Q: The target is the flagellar protein FliT from Pseudoalteromonas: MVDIDGLFVKLDDATKAIEQEEYGKAQEGIVAISELLHAIEQHQWVEHQEKMVRFEQAFRTLLTQVAQAKEQTKDQLGTFRRNTGKLKAYRANL

The starting nanobody, numbered sequentially rather than by an antibody scheme, is: DVQLQASGGGSVQAGGSLRLSCVASQNIAFFLSMGWYRQVPGSQRERVALIKLFSTSYAGSVEGRFTISRDNAKNSIYLQMNNLKPEDSAVYYCRALFNGVYWGQGTQVTVSS

Co-folded model of the target and the binder:
């Protein structure tokens, strides 16, 4: 039986990792969450239905954020040799 | 595109209270997090309080005195600041994490001895 409260904690921990730009930790959290989601039983889903709907939507957003950061990480060698265009975008958002 | 409007700053005596508000231009129900940061000139912005989907957290220096809250119907978060101290004086910024990071304009808080 899956620890549903632990699932919610893992989502918020992965969010914290993104806040700290620790995208490797966020990815580890995504893997752990995916394993727990696979094991959730139908009665657990029904019992926590409203929270699970919000969780699923937020998890999709989290996946998108980490996937975008991983693309930026793949470009890190190229960025090392080029100017930092993303730094300009980041500063414009401050 | 998310716009954030912070308000509620002002001047108070030490021991006083203020309530900051931040209104978002979009539905905040699905934001990964929102929070309050503060900055004193010459220093980096520091996190004060964070509200995530299922939890909240606080900087140690404000825990027990500040309370972050969320009203999804008004697309707003709030920071209730009680027992204010001179070291709480700063520009306070609202921040949201959704499909990117968004910042509001600062609101000045000044606490007199």
């Amino acid at each position: 039986m899956v620890d549903i409260d632990g699932l919610f904690v893992k989502l918020d921990d992965a969010t914290k990792a993104i806040e700290q730009e620790e995208y490797g930790k966020a990815q580890e959290g995504i893997v752990a969450i995916s394993e727990l989601l696979h094991a959730i039983e139908q009665h657990q889903w029904v019992e926590h239905q409203e929270k699970m709907v919000r969780f699923e939507q937020a998890f999709r957003t989290l996946l998108t954020q980490v996937a975008q950061a991983k693309e930026q990480t793949k470009d890190q060698l190229g960025t090392f040799r080029r100017n930092t265009g993303k730094l300009k975008a980041y500063r414009a958002n401050l | 595109d998310v716009q954030l409007q912070a308000s509620g700053g002002g001047s108070v005596q030490a021991g006083g209270s203020l309530r900051l508000s931040c209104v978002a231009s979009q539905n905040i129900a699905f934001f990964l997090s929102m929070g309050w940061y503060r900055q004193v000139p010459g220093s980096q912005r520091e996190r004060v309080a964070l509200i995530k989907l299922f939890s909240t957290s606080y900087a140690g220096s404000v825990e027990g005195r500040f309370t972050i809250s969320r009203d999804n119907a008004k697309n707003s978060i709030y920071l209730q600041m009680n027992n204010l101290k001179p070291e709480d004086s700063a520009v306070y910024y609202c921040r949201a994490l959704f499909n990117g990071v968004y910042w509001g304009q600062g609101t000045q808080v000044t606490v007199s001895s």

A: All structures and outcomes here are computed predictions, untested by experiment.

Q: What do the binder mutations F to Q at position 30 and N to H at position 99 do to affinity?

A: They reduce predicted affinity. Binder F30 in CDR1 rests against target Q57, while N99 in CDR3 only grazes target Q65 and Q68. Losing the aromatic ring may cost packing, but the variant has no reliable pose to confirm it.

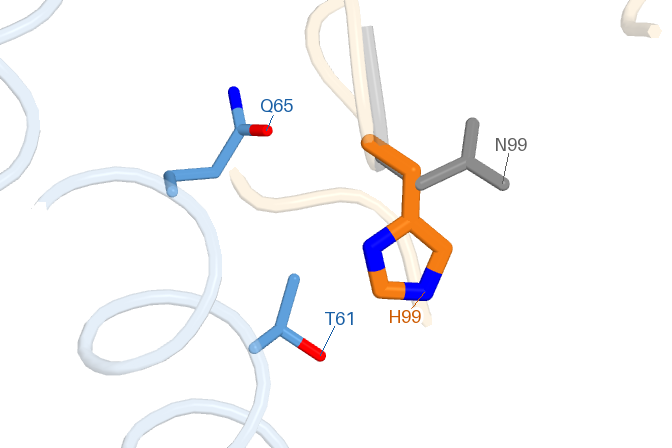
N to H at position 99, overlaid on the parent pose near target T61 and Q65, with the old side chain gray, the new orange and target residues blue. These views use one predicted model apiece and draw its polar contacts as dashes; a bond that most other predictions lack is treated as absent in the text.

Q: Summarise the binding consequence of S to T at position 55 with N to F at position 99.

A: Reduced binding is predicted. Binder S55 in CDR2 hydrogen-bonds to target D12 through its backbone and hydroxyl. Threonine keeps a hydroxyl, while phenylalanine adds bulk beside polar target residues. The variant's placement is uncertain, and neither mutation can be singled out.

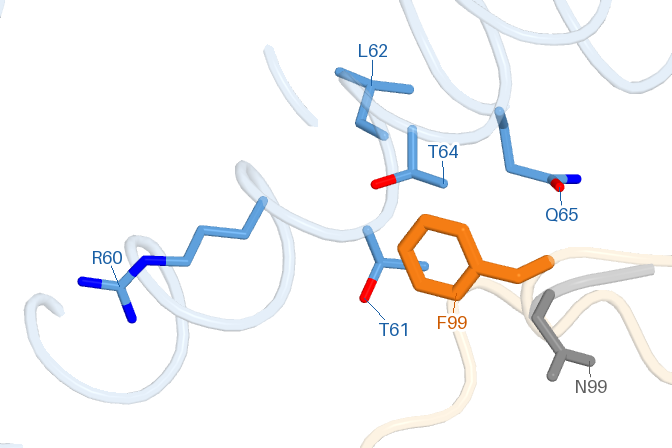
N to F at position 99, overlaid on the parent pose near target T61, T64 and Q65.

Q: Does F to Q at position 30 with G to N at position 100 improve binding, or is it a liability?

A: It's a large predicted liability. The ring against target Q57 goes again, and binder G100, at the fringe near target Q65, gains a side chain that could restrict CDR3. No dependable pose emerges to test either explanation.

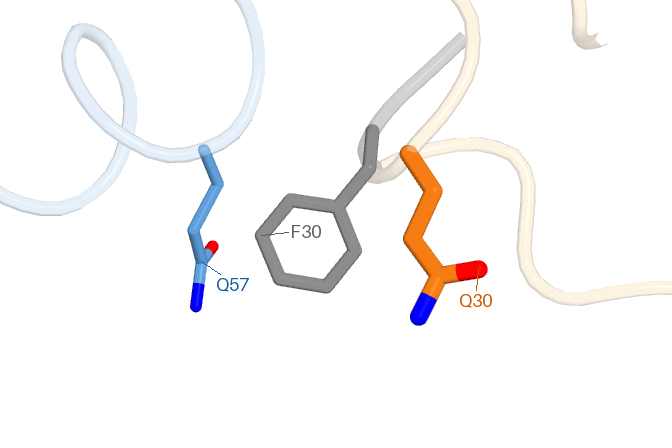
F to Q at position 30, overlaid on the parent pose beside target Q57.

Q: Which direction does binding move with F to R at position 54 and F to N at position 98?

A: Downward, in the prediction. Binder F54 lies against target F8, L11, D12, K51 and F55, and binder F98 against target T61. Polar replacements plausibly cover these surfaces less well, though their contacts are unresolved.

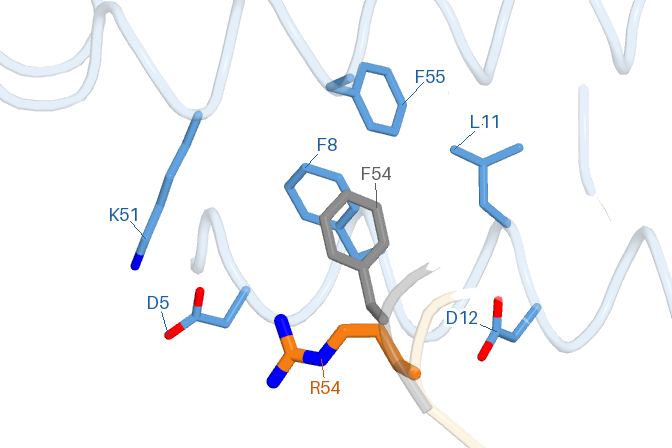
F to R at position 54, with target F8, L11, D12 and F55.

Q: Would L to Q at position 53 with S to T at position 55 tighten or loosen the grip?

A: Tighten it greatly, the prediction says, so this becomes the parent sequence. Binder L53 packs against target L11 and R54. Q53 keeps the L11 contact, reaches target A58, and hydrogen-bonds to R54 through its side chain and to target D12 and R54 through its backbone. Binder T55 retains the bonds to D12 and adds packing there.

Elsewhere, binder F30 gains a backbone bond to target T61, binder L32 meets target T15 and binder F54 meets target R54, while binder L97 leaves target I18. Glutamine's amide seems suited to this charged patch, but the mutations share the credit.

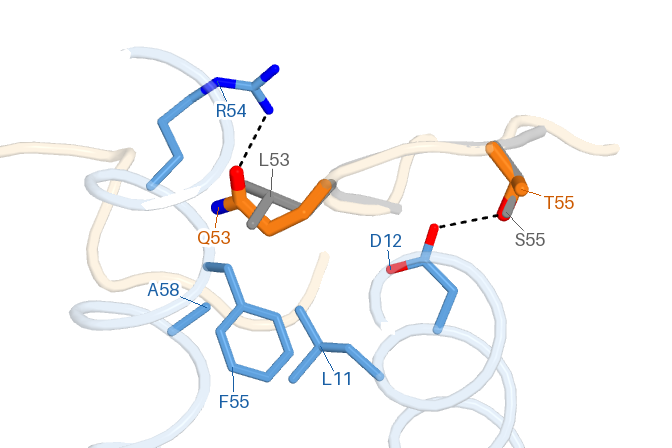
L to Q at position 53 and S to T at position 55, with target L11, D12, R54 and A58.

Q: Does the variant with F to A at position 30 and L to P at position 32 lose affinity?

A: Yes, a large loss is predicted. Binder A30 still touches target Q57 but lacks the backbone bond to T61. Binder P32 keeps target T15, T61 and L62 but loses A58, and binder L97 trades target E19 for Q65. Smaller side chains and proline's rigidity may unsettle CDR1.

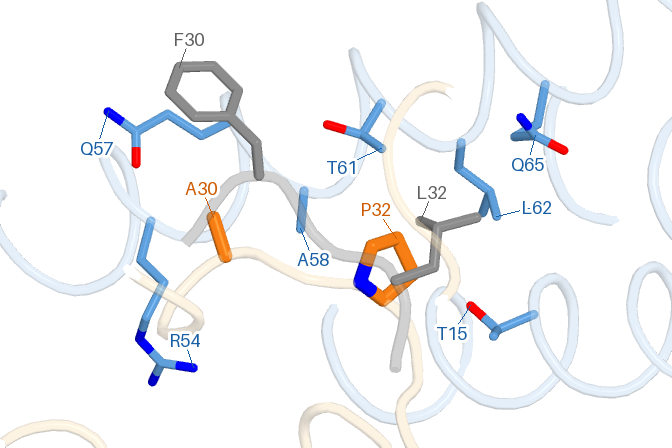
F to A at position 30 and L to P at position 32, with target Q57, A58, T61 and L62.

Q: What do F to M at position 30 and F to L at position 54 do to affinity?

A: They raise predicted affinity, and both join the parent sequence. Binder M30 keeps the backbone bond to target T61 but leaves Q57. Binder L54 keeps its backbone bond to target D12, packing only against D5 and F8. Binder Q53 gains target F8 and loses its backbone bond to R54. With packing reduced overall, the contacts don't readily explain the gain.

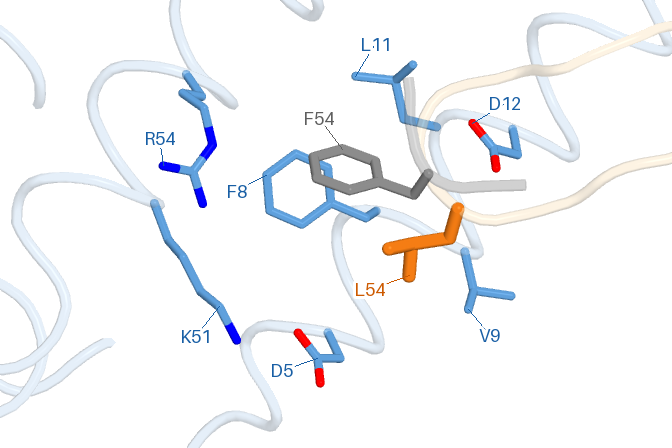
F to L at position 54, with target D5, F8 and D12.

Q: Summarise the effect of K to Y at position 52 with L to Y at position 54.

A: Greatly reduced binding is expected. Binder K52 lies along target D12 and T15, where a positive charge probably suits the acidic surroundings. The tyrosines remove that charge and may crowd CDR2, although the variant cannot be placed reliably.

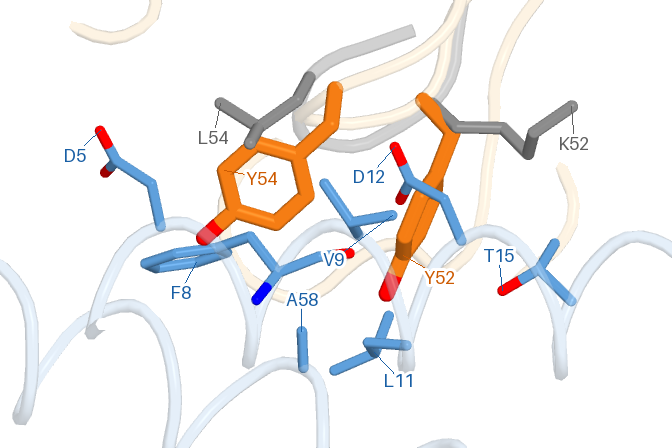
K to Y at position 52 and L to Y at position 54, overlaid on the parent pose near target F8, D12 and T15.

Q: Is A to L at position 29 with L to Y at position 54 an improvement or a liability?

A: A serious liability, as modelled. Binder A29 only brushes target R54, Q57 and A58, and leucine may not fit there. Tyrosine brings a hydroxyl-bearing ring to the site by target D5 and F8. Without a trustworthy pose, either could be responsible.

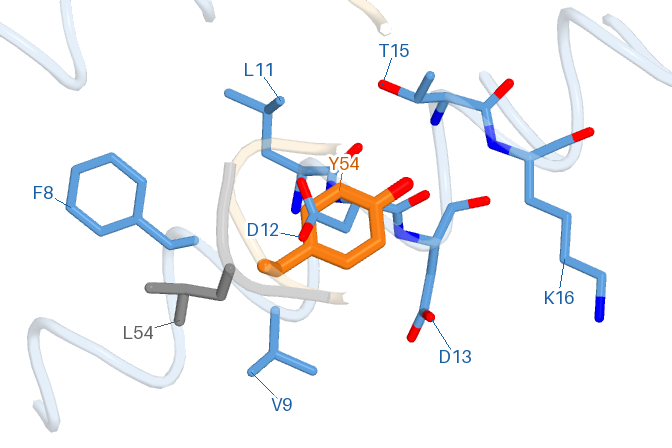
L to Y at position 54, overlaid on the parent pose near target F8, V9 and D12.

Q: Which way does binding move with Q to V at position 53 and L to Y at position 54?

A: Sharply downward, by prediction, with no clear pose. Valine lacks the reach and amide of binder Q53, which touches target F8 and A58. Every round with binder Y54 has fared badly, making it suspect, though it never appears alone.

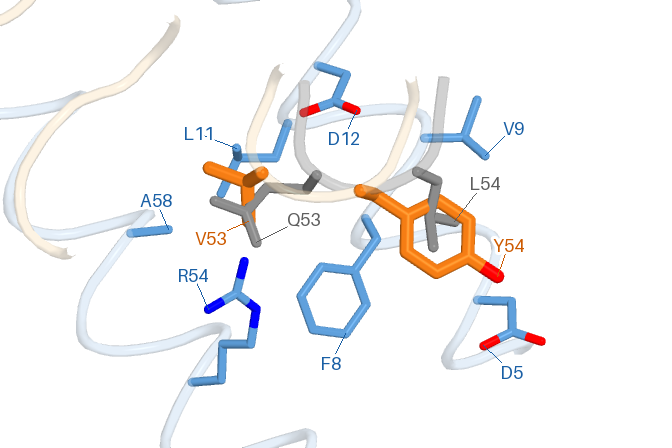
Q to V at position 53 and L to Y at position 54, with target F8, D12, R54 and A58.

Q: Would M to L at position 30 with T to Y at position 55 tighten or loosen the grip?

A: Loosen it considerably, as computed. Binder L30 touches target Q57 but loses the backbone bond to T61. Binder Y55 packs against target V9 and D12 and keeps its backbone bond, yet threonine's side-chain bond to D12 is gone. Extra packing apparently fails to repay the lost hydrogen bonds.

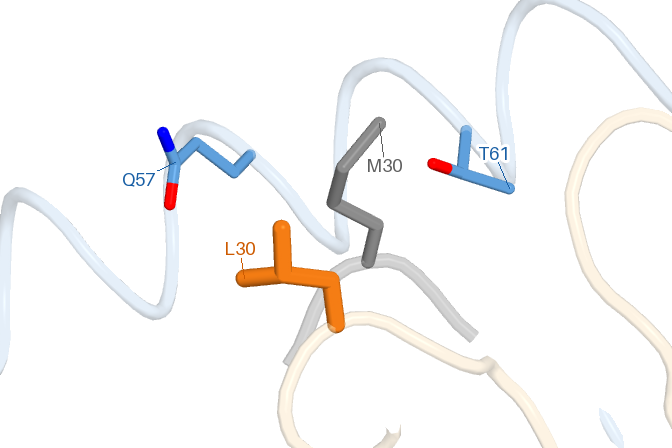
M to L at position 30, with target Q57 and T61.

Q: Is affinity lost with L to I at position 50 and K to R at position 52?

A: No, predicted affinity is roughly preserved, and the parent sequence stays. Either residue at binder position 50 scarcely reaches target E19. Binder R52 keeps target D12 and T15, adds K16 and forms a salt bridge with E19, while binder R95 loses its own bridge to E19. That exchange may cancel out.

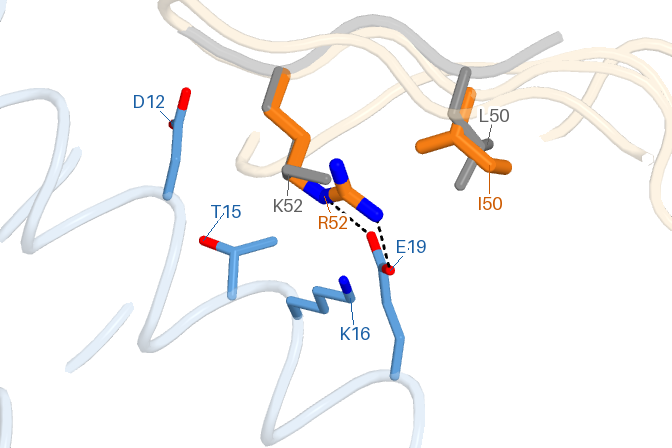
L to I at position 50 and K to R at position 52, with target D12, T15, K16 and E19.

Q: What do Q to I at position 53 and N to Y at position 99 do to affinity?

A: They cut predicted affinity steeply. Isoleucine, like valine, puts a branched, nonpolar side chain where the binder backbone bonds to target D12, and tyrosine adds bulk near target Q65. The pose is uncertain, so the cause remains open.

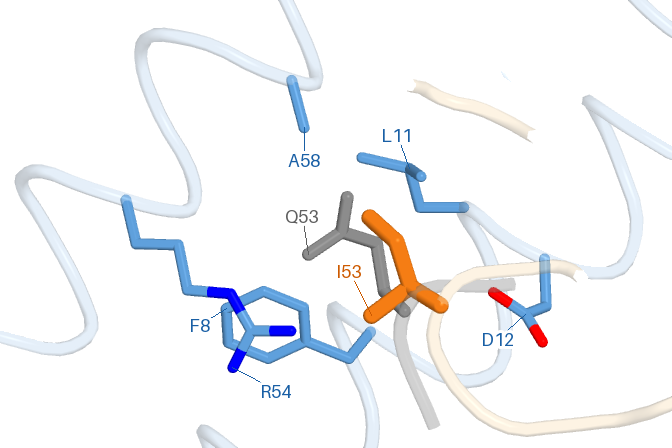
Q to I at position 53, with target F8, D12, R54 and A58.

Q: Summarise the consequence of A to V at position 29 with L to N at position 97.

A: Much weaker binding is predicted, with no settled pose. Binder L97 rests against target E19, and asparagine may give up that packing. Valine also enlarges binder position 29, near target R54 and Q57, where room may be limited.

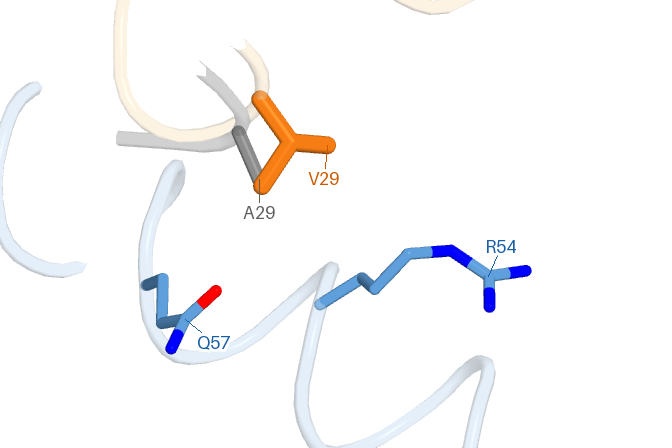
A to V at position 29, overlaid on the parent pose near target R54 and Q57.

Q: Does M to R at position 30 with G to S at position 100 improve binding, or is it a liability?

A: It improves predicted binding, and both mutations enter the parent sequence. Binder R30 keeps the backbone bond to target T61, and S100, like glycine, only skims target Q65. These unchanged contacts leave the gain unexplained.

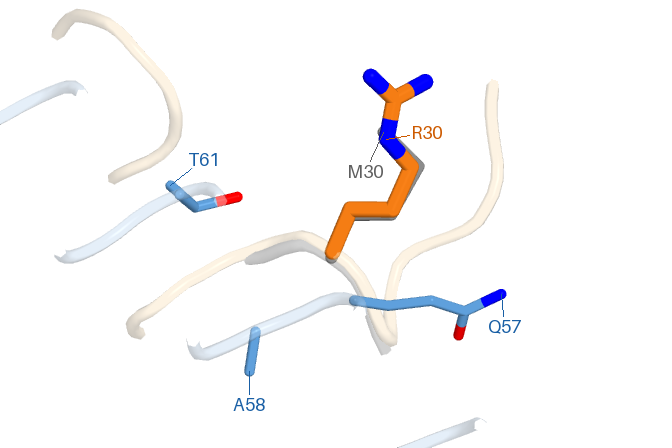
M to R at position 30, with target Q57, A58 and T61.

Q: Which direction does binding move with R to F at position 30 and T to S at position 55?

A: Far downward, as modelled. Both positions keep their hydrogen bonds, and binder F30 again lies against target Q57, but binder N27 loses its bond to Q57. The ring may displace that bond, or threonine's methyl may have steadied CDR2.

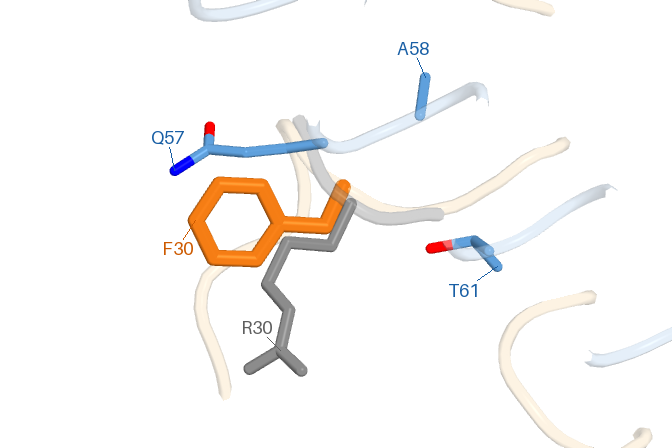
R to F at position 30, with target Q57, A58 and T61.

Q: Would L to N at position 32 with N to L at position 99 tighten or loosen the grip?

A: Loosen it greatly, the prediction says. Binder N32 hydrogen-bonds to target T15, T61 and the A58 backbone but loses L62. Binder L99 meets target R60 and makes backbone bonds to T61 and Q65. However, the pose shifts, breaking the bonds from binder N27 and R30 to target Q57 and T61. The new polar contacts may be a poor substitute for leucine's hydrophobic fit at position 32.

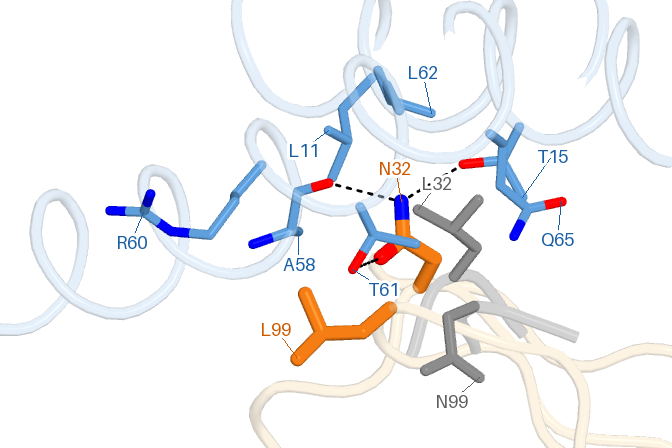
L to N at position 32 and N to L at position 99, with target T15, R60, T61 and L62.

Q: Does the variant with F to R at position 98 and S to N at position 100 lose affinity?

A: Yes, predicted affinity falls heavily. Binder F98 leans on target T61 and makes a backbone bond to Q65, and flexible, charged arginine may not hold that arrangement. No reliable pose is available, and binder N100 appears in an earlier losing round too.

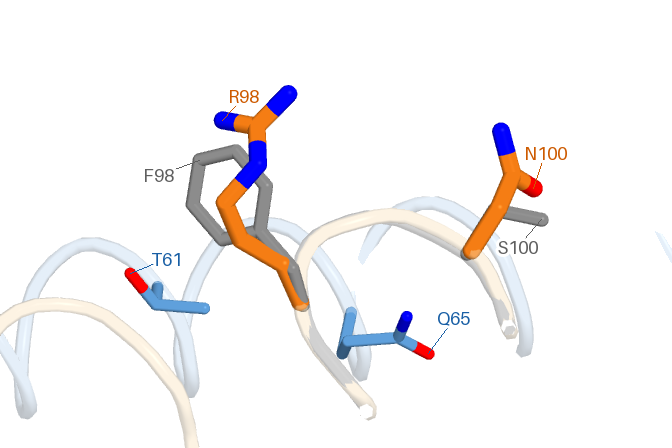
F to R at position 98 and S to N at position 100, with target T61 and Q65.

Q: Which design comes out best overall?

A: The current parent sequence, carrying R30, Q53, L54, T55 and S100. Its interface is confidently modelled, and it is predicted to bind far better than the start: DVQLQASGGGSVQAGGSLRLSCVASQNIARFLSMGWYRQVPGSQRERVALIKQLTTSYAGSVEGRFTISRDNAKNSIYLQMNNLKPEDSAVYYCRALFNSVYWGQGTQVTVSS

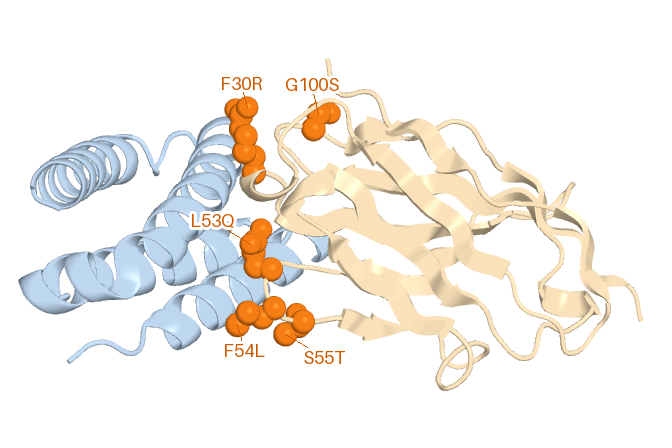
The final complex, with the target pale blue, the binder pale orange and side chains that differ from the start as orange spheres.

Q: What does this target want from a binder?

A: The predictions favor a CDR2 whose backbone at positions 53 to 55 hydrogen-bonds to target D12 on its helix. Glutamine at 53 reaches target R54, leucine at 54 covers target F8, and threonine at 55 offers D12 a hydroxyl. Lysine or arginine appears acceptable at 52.

They also favor hydrophobic binder L32 against target T15, T61 and L62, aromatic F98 against target T61, and binder S33, R95 and L97 around target E19. Binder position 30 bonds to T61 through its backbone, with arginine in the best design.

Variants fare worse with tyrosine at binder positions 52, 54 or 55, valine or isoleucine at 53, bulkier residues at 29 or 99, asparagine at 100, or polar replacements at 32, 97 or 98. These mutations all come in pairs, so each individual preference remains an inference.